Substitutions in a minibinder against the ribonuclease P protein component

The starting design is a 68-residue minibinder that sets three strands and a helix against the ribonuclease P protein component of an Acidobacteriota bacterium.

Target: MSSRSATNAAANDPCSPSSEPSQAFPKSRRLLRRADFQRVYDGGTKIVGPFFLLFVRRREEEGPCRIGLTASRKVGKAVIRNRAKRLVREAVRRHWDSTPDNCDCIVHFRARVREATFAAIEQTLLETLRRARATLKEA

Starting binder: QNLEAEDTEFLFVKDKDGELYIVGFINGEAMSSEEIESIEEARENLEDYFEDMMEEYEEFLEEEEEEQ

Predicted complex (target, then binder):
């Protein structure tokens, strides 16, 4: 006899470990809208790294950081640019805890990212996020 | 897949340091951005930006299908 009543009780438990943050990058964590990109470029703090620029802007709506990725044609052809985006998405998925809540960010790739190892991208992401949080505390 | 890019948009934007950018979007997805010298010059190259962006978008879609 298959019964599903236990699943209802477990679904109401807010402490359930089964809701661990997967290393996903869902649409709710992505910066997708044109207007949001404009606001971050117009009003955000620009932090320079060797492989990308990080633009960071505090938003009024509470919630986790949202991140958009853009790549210049100088990074390479479409396949190369999409691969670089996958590497940065993986770095972000490993380090959501380092991203600033209530902020929108744009990672704007520089051509040199084509030469970067994943470890170098990961270190650059952590360092630029650290600087972003320091800057946001001064506002 | 035969894709028609009906919802293509370009955004011209200036950051706080005065640098200009063009950002391209296809179907609500941000695809690319570049530093540009002037909006007028970028407008002369819109077809190149569009073609390049379509290639990126097609690769993006193929990757999304494989990773469902």
């Amino acid at each position: 006899m298959s019964s599903r009543s236990a699943t209802n009780a477990a679904a109401n438990d807010p402490c359930s470990p089964s809701s661990e943050p997967s290393q996903a990058f869902p649409k709710s964590r992505r910066l997708l809208r044109r207007a949001d990109f404009q606001r971050v470029y117009d009003g955000g703090t620009k932090i320079v790294g060797p492989f990308f620029l990080l633009f960071v802007r505090r938003r009024e709506e509470e919630g986790p950081c949202r991140i958009g990725l853009t790549a210049s044609r100088k990074v390479g052809k479409a396949v190369i640019r999409n691969r670089a985006k996958r590497l940065v998405r993986e770095a972000v998925r490993r380090h959501w805890d380092s991203t600033p809540d209530n902020c929108d960010c744009i990672v704007h790739f520089r051509a040199r990212v084509r030469e970067a190892t994943f470890a170098a991208i990961e270190q650059t992401l952590l360092e630029t996020l650290r600087r972003a949080r320091a800057t946001l505390k001064e506002a | 897949q035969n894709l028609e890019a009906e919802d293509t948009e370009f955004l011209f934007v200036k950051d706080k340091d005065g640098e200009l950018y063009i950002v391209g979007f296809i179907n609500g997805e941000a695809m690319s951005s570049e530093e540009i010298e002037s909006i007028e010059e970028a407008r002369e190259n819109l077809e190149d930006y569009f073609e390049d962006m379509m290639e990126e978008y097609e690769e993006f879609l193929e990757e999304e299908e494989e990773e469902q």

All structures and outcomes here are computed, and none has been checked by experiment.

On the binder's strands, L11, V13, Y21, V23, F25 and A30 cover a patch around the target's aromatic F37, Y41 and F55, while S33 pairs its backbone with target S72. The binder's acidic helix faces target R73, R81, K85 and R86. Each mutant is made from, and compared with, the reference: the best design so far.

1. Y21->F and D52->E. Y21 on the second strand rests against target Y41, F55 and H108; D52 on the helix contacts target R73 and forms a salt bridge with R81. The mutant underperforms badly in silico and is dropped. No reliable pose emerges, so contacts cannot show whether the missing hydroxyl or the longer acid is responsible.

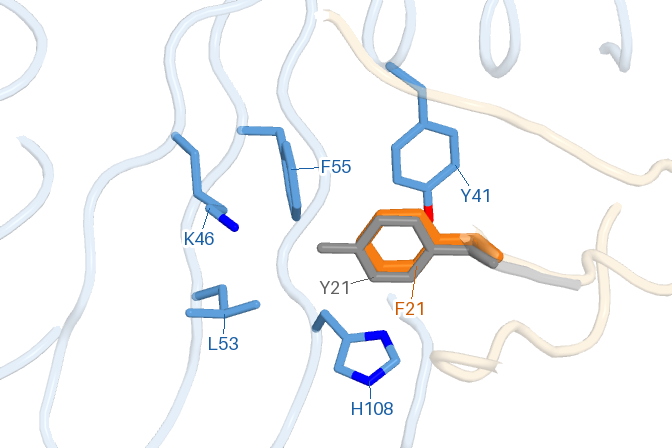
Y21->F, with the old side chain in gray, the new one in orange, and target residues including Y41, F55 and H108 in blue. Here and below, any dashes link polar atoms that lie close in one sampled model; the text goes by what most predictions agree on, which may be fewer bonds.

2. Y21->S and E64->Y. Y21 has the same aromatic neighbours, and helix residue E64 only grazes target R30. This pair comes out far behind in the prediction and is discarded. Again there is no dependable pose; serine plausibly leaves a gap where the ring sat.

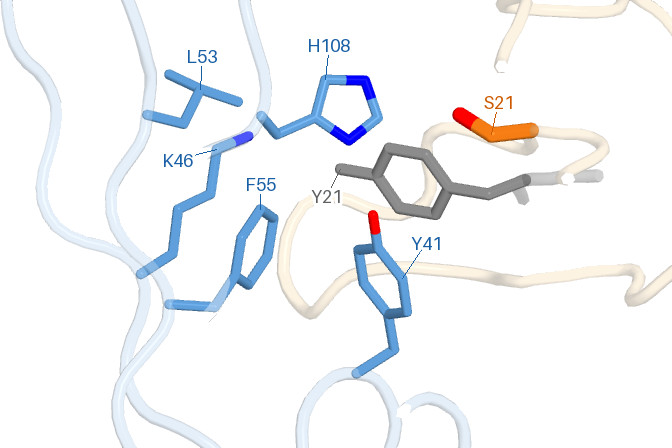
Y21->S beside target Y41, F55 and H108.

3. S33->V and D52->E. S33 on the third strand hydrogen-bonds to target Y41, T70 and H108, while D52 meets target R73 and R81. The combination is predicted to impair binding, so the reference stands. E52 keeps the R81 bridge. V33 still touches target T70 but loses the hydrogen bonds, including the backbone link to target S72, suggesting that a branched side chain crowds this spot.

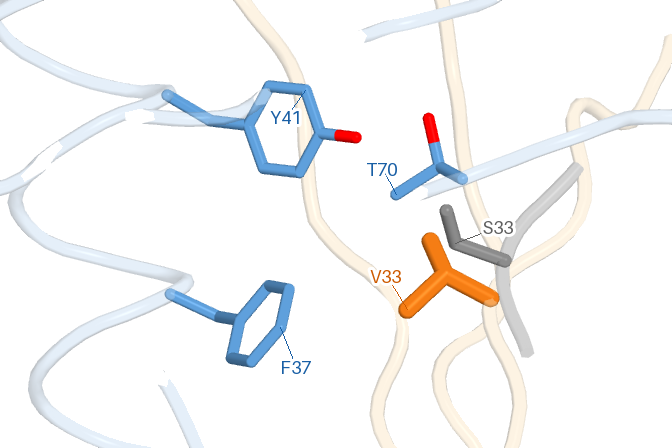
S33->V near target F37, Y41 and T70, with the old binder laid onto the new pose.

4. S32->I and E59->Y. S32 on the third strand brushes target T70 and A71; E59 on the helix lies against target N82. The mutant comes out ahead in the prediction and becomes the reference. I32 makes only light contact, whereas Y59 covers target A78, V79 and N82. A ring on that small hydrophobic patch is the likelier explanation, though neither substitution is isolated.

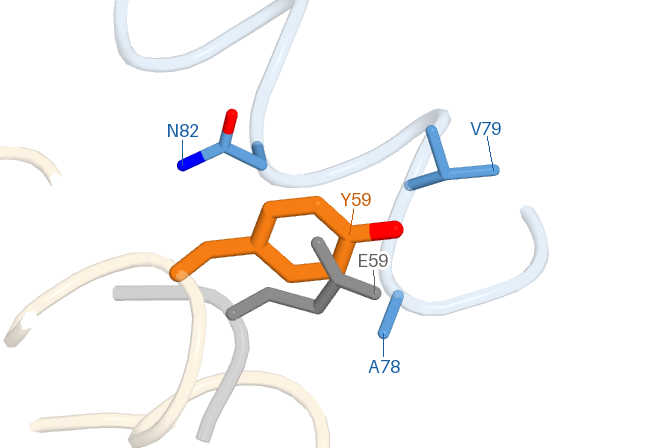
E59->Y beside target A78, V79 and N82.

5. D48->E and E56->D. Both are on the helix, where D48 scarcely reaches target R73 and E56 pairs with target R81 and K85. Together they are predicted to improve binding, and both are kept. The longer E48 bridges to R73, D56 holds R81, and binder E66 picks up target R86. These gains may outweigh the losses, which include the K85 bridge and binder D52's bridge to R81.

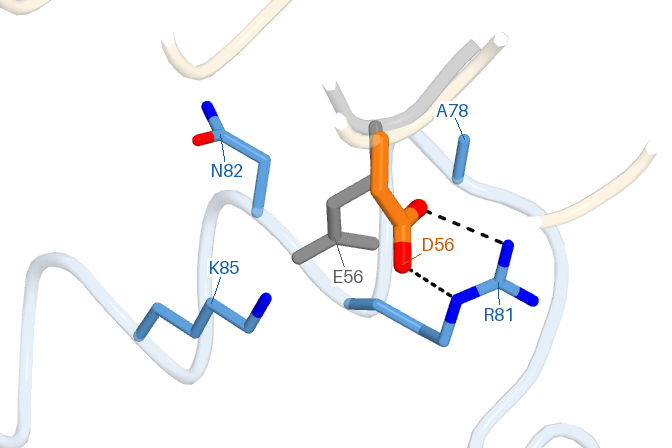
E56->D among target A78, R81, N82 and K85.

6. F25->Y and D56->A. F25 on the second strand sits against target R34 and F37, and D56 pairs with target R81. The prediction puts this mutant far behind, and it is set aside. Y25 loses F37, as does binder L11, and alanine cannot form the salt bridge. Either loss could contribute.

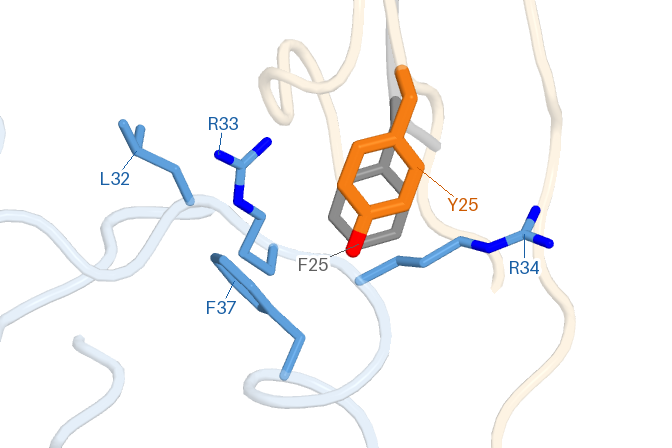
F25->Y near target L32, R34 and F37.

7. L11->E and D56->W. L11 on the first strand nestles among target R34, F37 and Q38; D56 bridges to target R81. In silico the mutant underperforms by a wide margin, leaving the reference unchanged. E11 pairs with R34 and W56 leans on target K85 and R89, but the pose shifts and both binder positions 11 and 25 leave F37. The new contacts apparently cannot replace that packing and the R81 bridge.

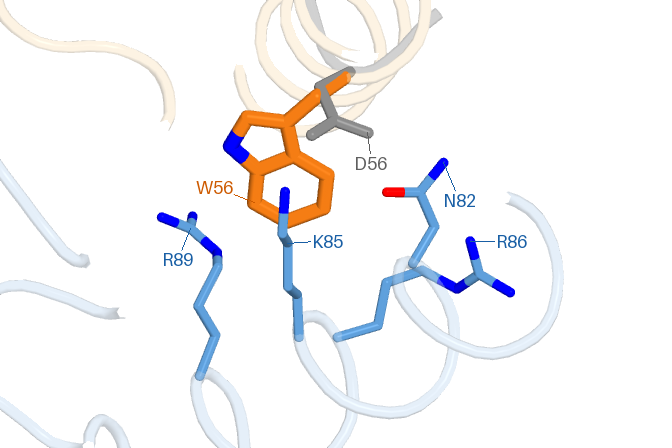
D56->W near target K85, R86 and R89, with the old binder laid onto the new pose.

8. F10->N and I32->V. F10 on the first strand skims target R34, and I32 now rests on target R73. This mutant comes out behind in the prediction and is not kept. N10 stays peripheral, while the shorter V32 hardly reaches R73, hinting that isoleucine's extra carbon provides useful packing.

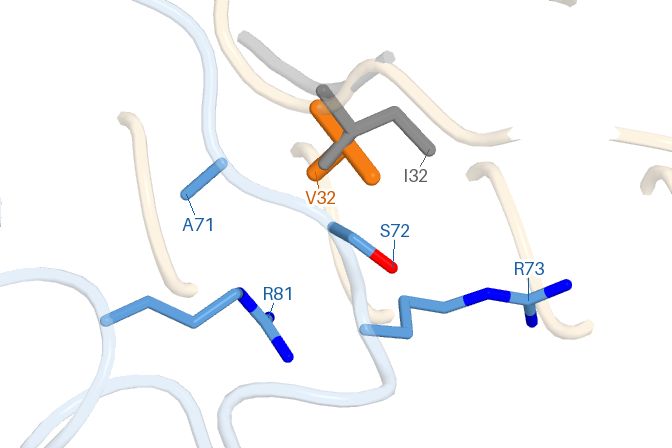
I32->V beside target A71, S72, R73 and R81.

9. S33->A and E63->N. S33 hydrogen-bonds to target Y41 and H108; helix residue E63 contacts target R86 and pairs with R89. The mutant outperforms the reference in silico and replaces it. A33 gives up the hydroxyl's bonds but retains its contact with target T70 and backbone bonds to A71 and S72. N63 hydrogen-bonds to target N82 and R86. Position 33 seems to need small size more than polarity, though the gain could come from either site.

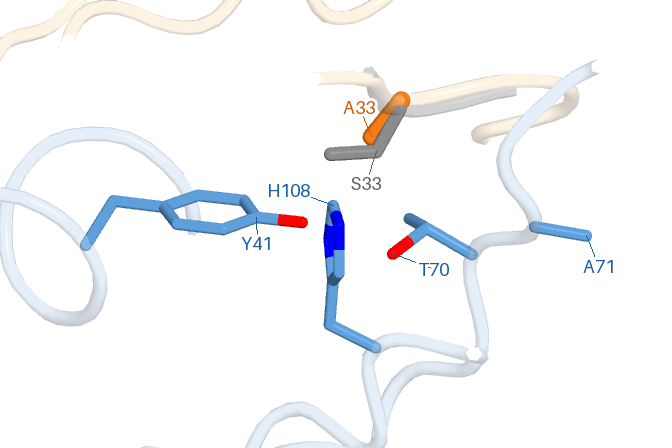
S33->A among target Y41, T70, A71 and H108.

10. V23->I and E62->K. V23 on the second strand touches target Y41, and helix residue E62 has no lasting target contact. The two designs come out about level in the prediction, so the reference stays. I23 still meets Y41 and K62 remains free. Both appear tolerated, even though binder L11 loses target F37.

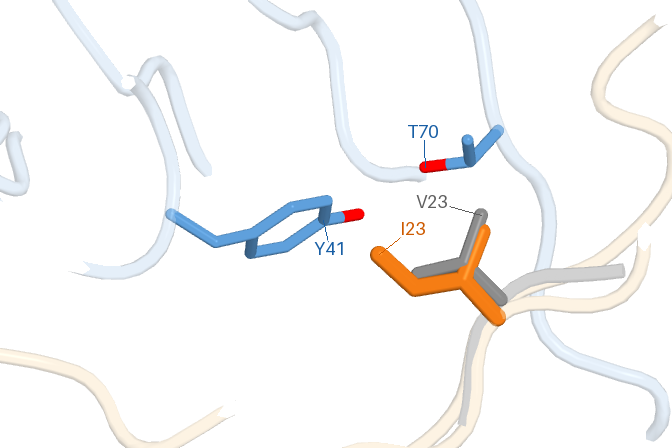
V23->I beside target Y41 and T70.

11. E9->D and F25->E. E9 on the first strand lies along target R34, and F25 contacts target R34 and F37. The pair is predicted to impair binding severely and is dropped. D9 loses its contact; E25 forms a salt bridge with R34 but abandons F37. As in mutant 7, a charge pair seems a poor trade for hydrophobic cover.

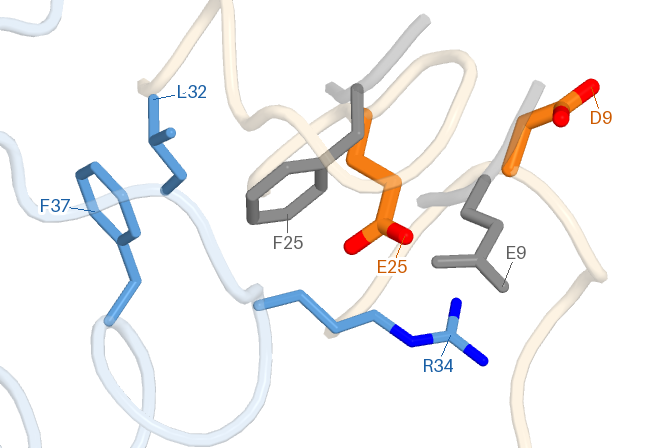
F25->E and E9->D near target L32, R34 and F37.

12. K14->L and G28->L. K14 on the first strand lightly touches target Y41 and D42, and loop residue G28 grazes target L32. The mutant falls far behind in the prediction and goes no further. With no trustworthy pose, contacts offer no explanation. One possibility is that the turn needs glycine's backbone freedom.

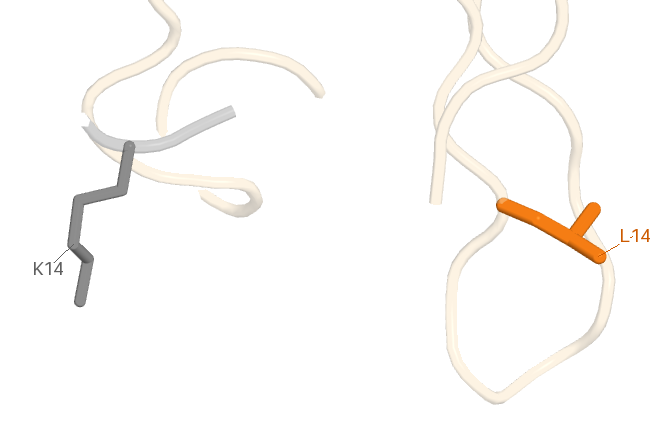
K14->L, with the mutant laid onto the earlier design's pose and no target residue close enough to draw.

13. D15->L and A33->T. D15 on the first strand pairs with target K46; A33 sits against target T70, bonded to the backbone of A71 and S72. This mutant strongly underperforms in silico and is rejected. L15 trades the salt bridge for contact with target Y41 and F55. T33 hydrogen-bonds to T70 but, like valine, loses the S72 backbone bond, again suggesting that branching disturbs the strand pairing.

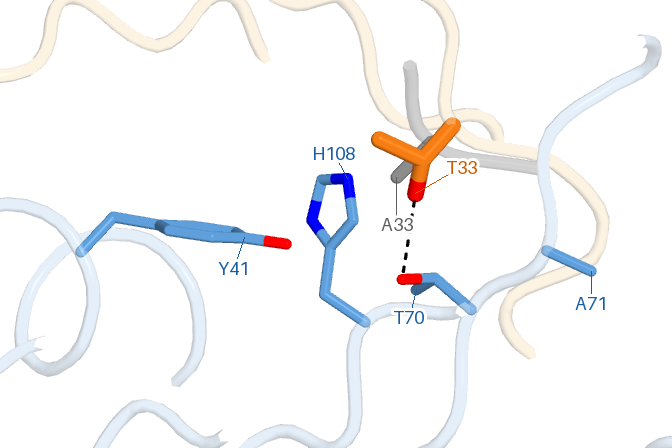
A33->T among target Y41, T70, A71 and H108.

14. F25->S and E34->D. F25 covers target R34 and F37, while binder E34 on the third strand lies along target S72 and forms a salt bridge with R73. Predicted binding is greatly impaired, and neither substitution is kept. S25 makes no lasting contact. D34 hydrogen-bonds to S72 but loses the bridge, probably because it is too short.

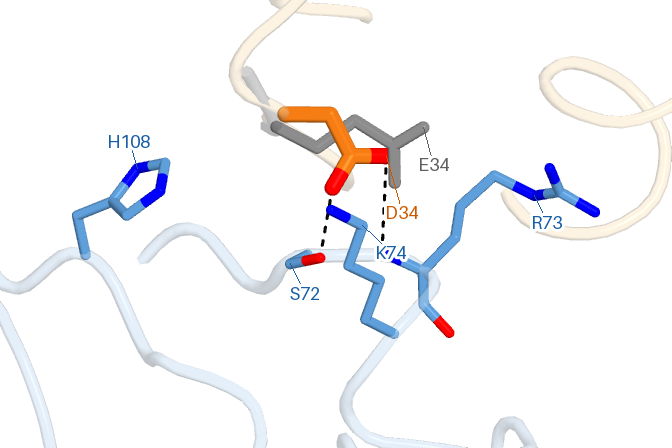
E34->D near target S72, R73, K74 and H108.

15. F10->H and Y21->E. F10 is at the fringe of target R34, and Y21 rests on target Y41, F55 and H108. The reference stays, as this mutant comes out far behind in the prediction. No convincing pose is found. That failure is shared with the phenylalanine and serine mutants, which points toward Y21.

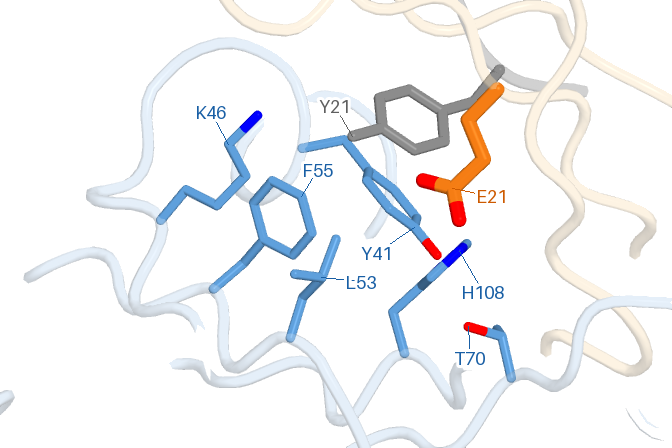
Y21->E near target Y41, F55 and H108, with the mutant laid onto the earlier design's pose.

16. F25->H and E55->Q. F25 meets target R34 and F37; helix residue E55 just brushes target A78. The mutant underperforms in silico and is left behind. Both new residues keep the same partners, so the contacts explain little. Histidine's smaller, more polar ring may suit F37 less well.

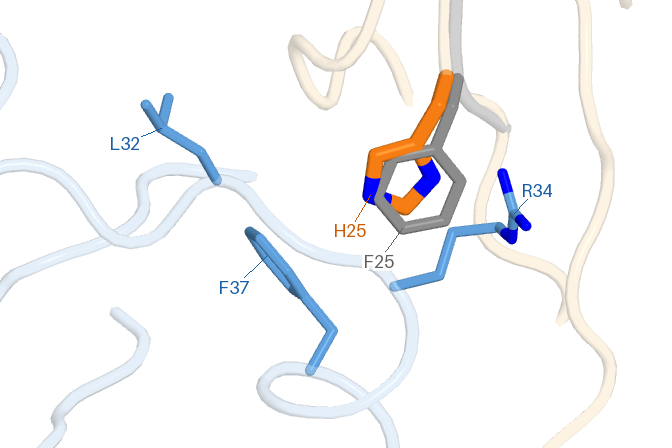
F25->H beside target L32, R34 and F37.

17. V13->A and A30->G. V13 on the first strand touches target Q38, Y41 and D42, and A30 on the third touches target F37. The substitutions are predicted to impair binding and are not carried forward. A13 retains only Y41, and G30 loses F37. Thinner packing is the likely cause, and glycine may also loosen the strand.

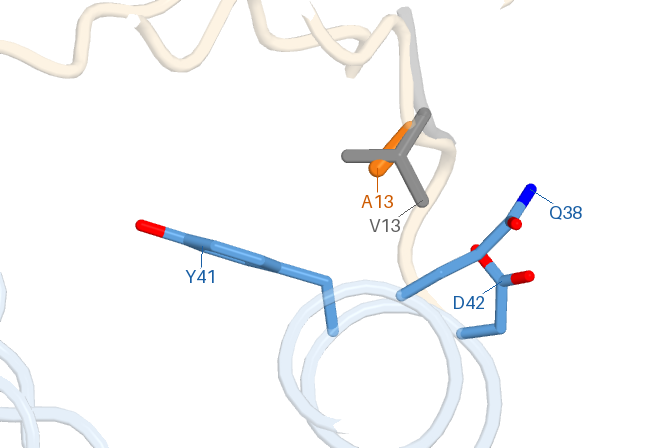
V13->A beside target Q38, Y41 and D42.

18. F25->Y and E67->W. F25 lies on target R34 and F37, and helix residue E67 pairs with target R93. The mutant underperforms heavily in silico, so the reference holds. Y25 keeps both partners this time, although binder L11 loses F37. W67 exchanges the salt bridge for contact with target R30 and R89. The lost charge, the added hydroxyl or both may be responsible.

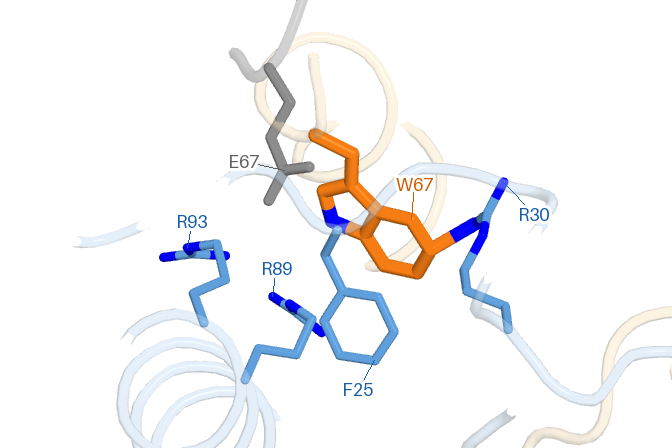
E67->W with target F25, R30, R89 and R93.

The best design overall is mutant 9, carrying S32->I, S33->A, D48->E, E56->D, E59->Y and E63->N. It comes out far ahead of the start in the prediction, with a confidently modelled interface.

Final binder: QNLEAEDTEFLFVKDKDGELYIVGFINGEAMIAEEIESIEEARENLEEYFEDMMEDYEYFLENEEEEQ

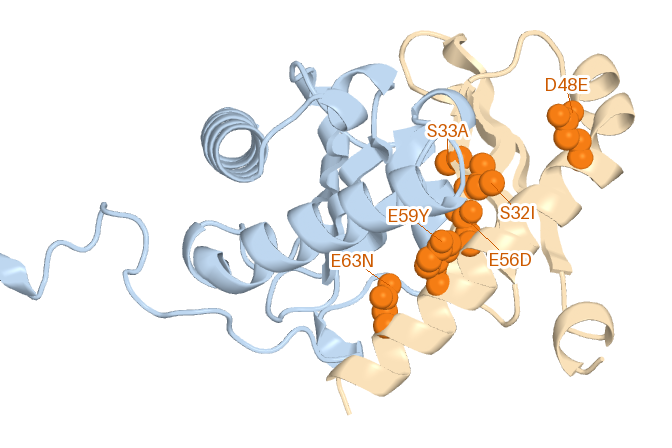
The final complex, with the target in pale blue, the binder in pale orange and the side chains that differ from the start as orange spheres.

Because the substitutions come in pairs, preferences at single positions are inferences. Over the target's aromatic patch, the predictions favor binder Y21 and F25, surrounded by nonpolar L11, V13, A30 and valine or isoleucine at 23. Beside target T70 to S72, they favor a small residue such as alanine at binder position 33, which preserves backbone pairing, with I32 next to it.

Around that core, the predictions favor binder acids of suitable reach: D15 and D17 for target K46; E34, E48 and D52 for target R73; D56 for target R81; and E67 for target R93. Uncharged helix residues fit too, with Y59 over target A78 and V79, and N63 bonding to target N82 and R86. The changes to avoid, as modelled, are replacing binder Y21 or F25, branching at 33, trimming the hydrophobic side chains, placing acids over target F37, and swapping the acids at binder positions 15, 56 or 67 for nonpolar residues.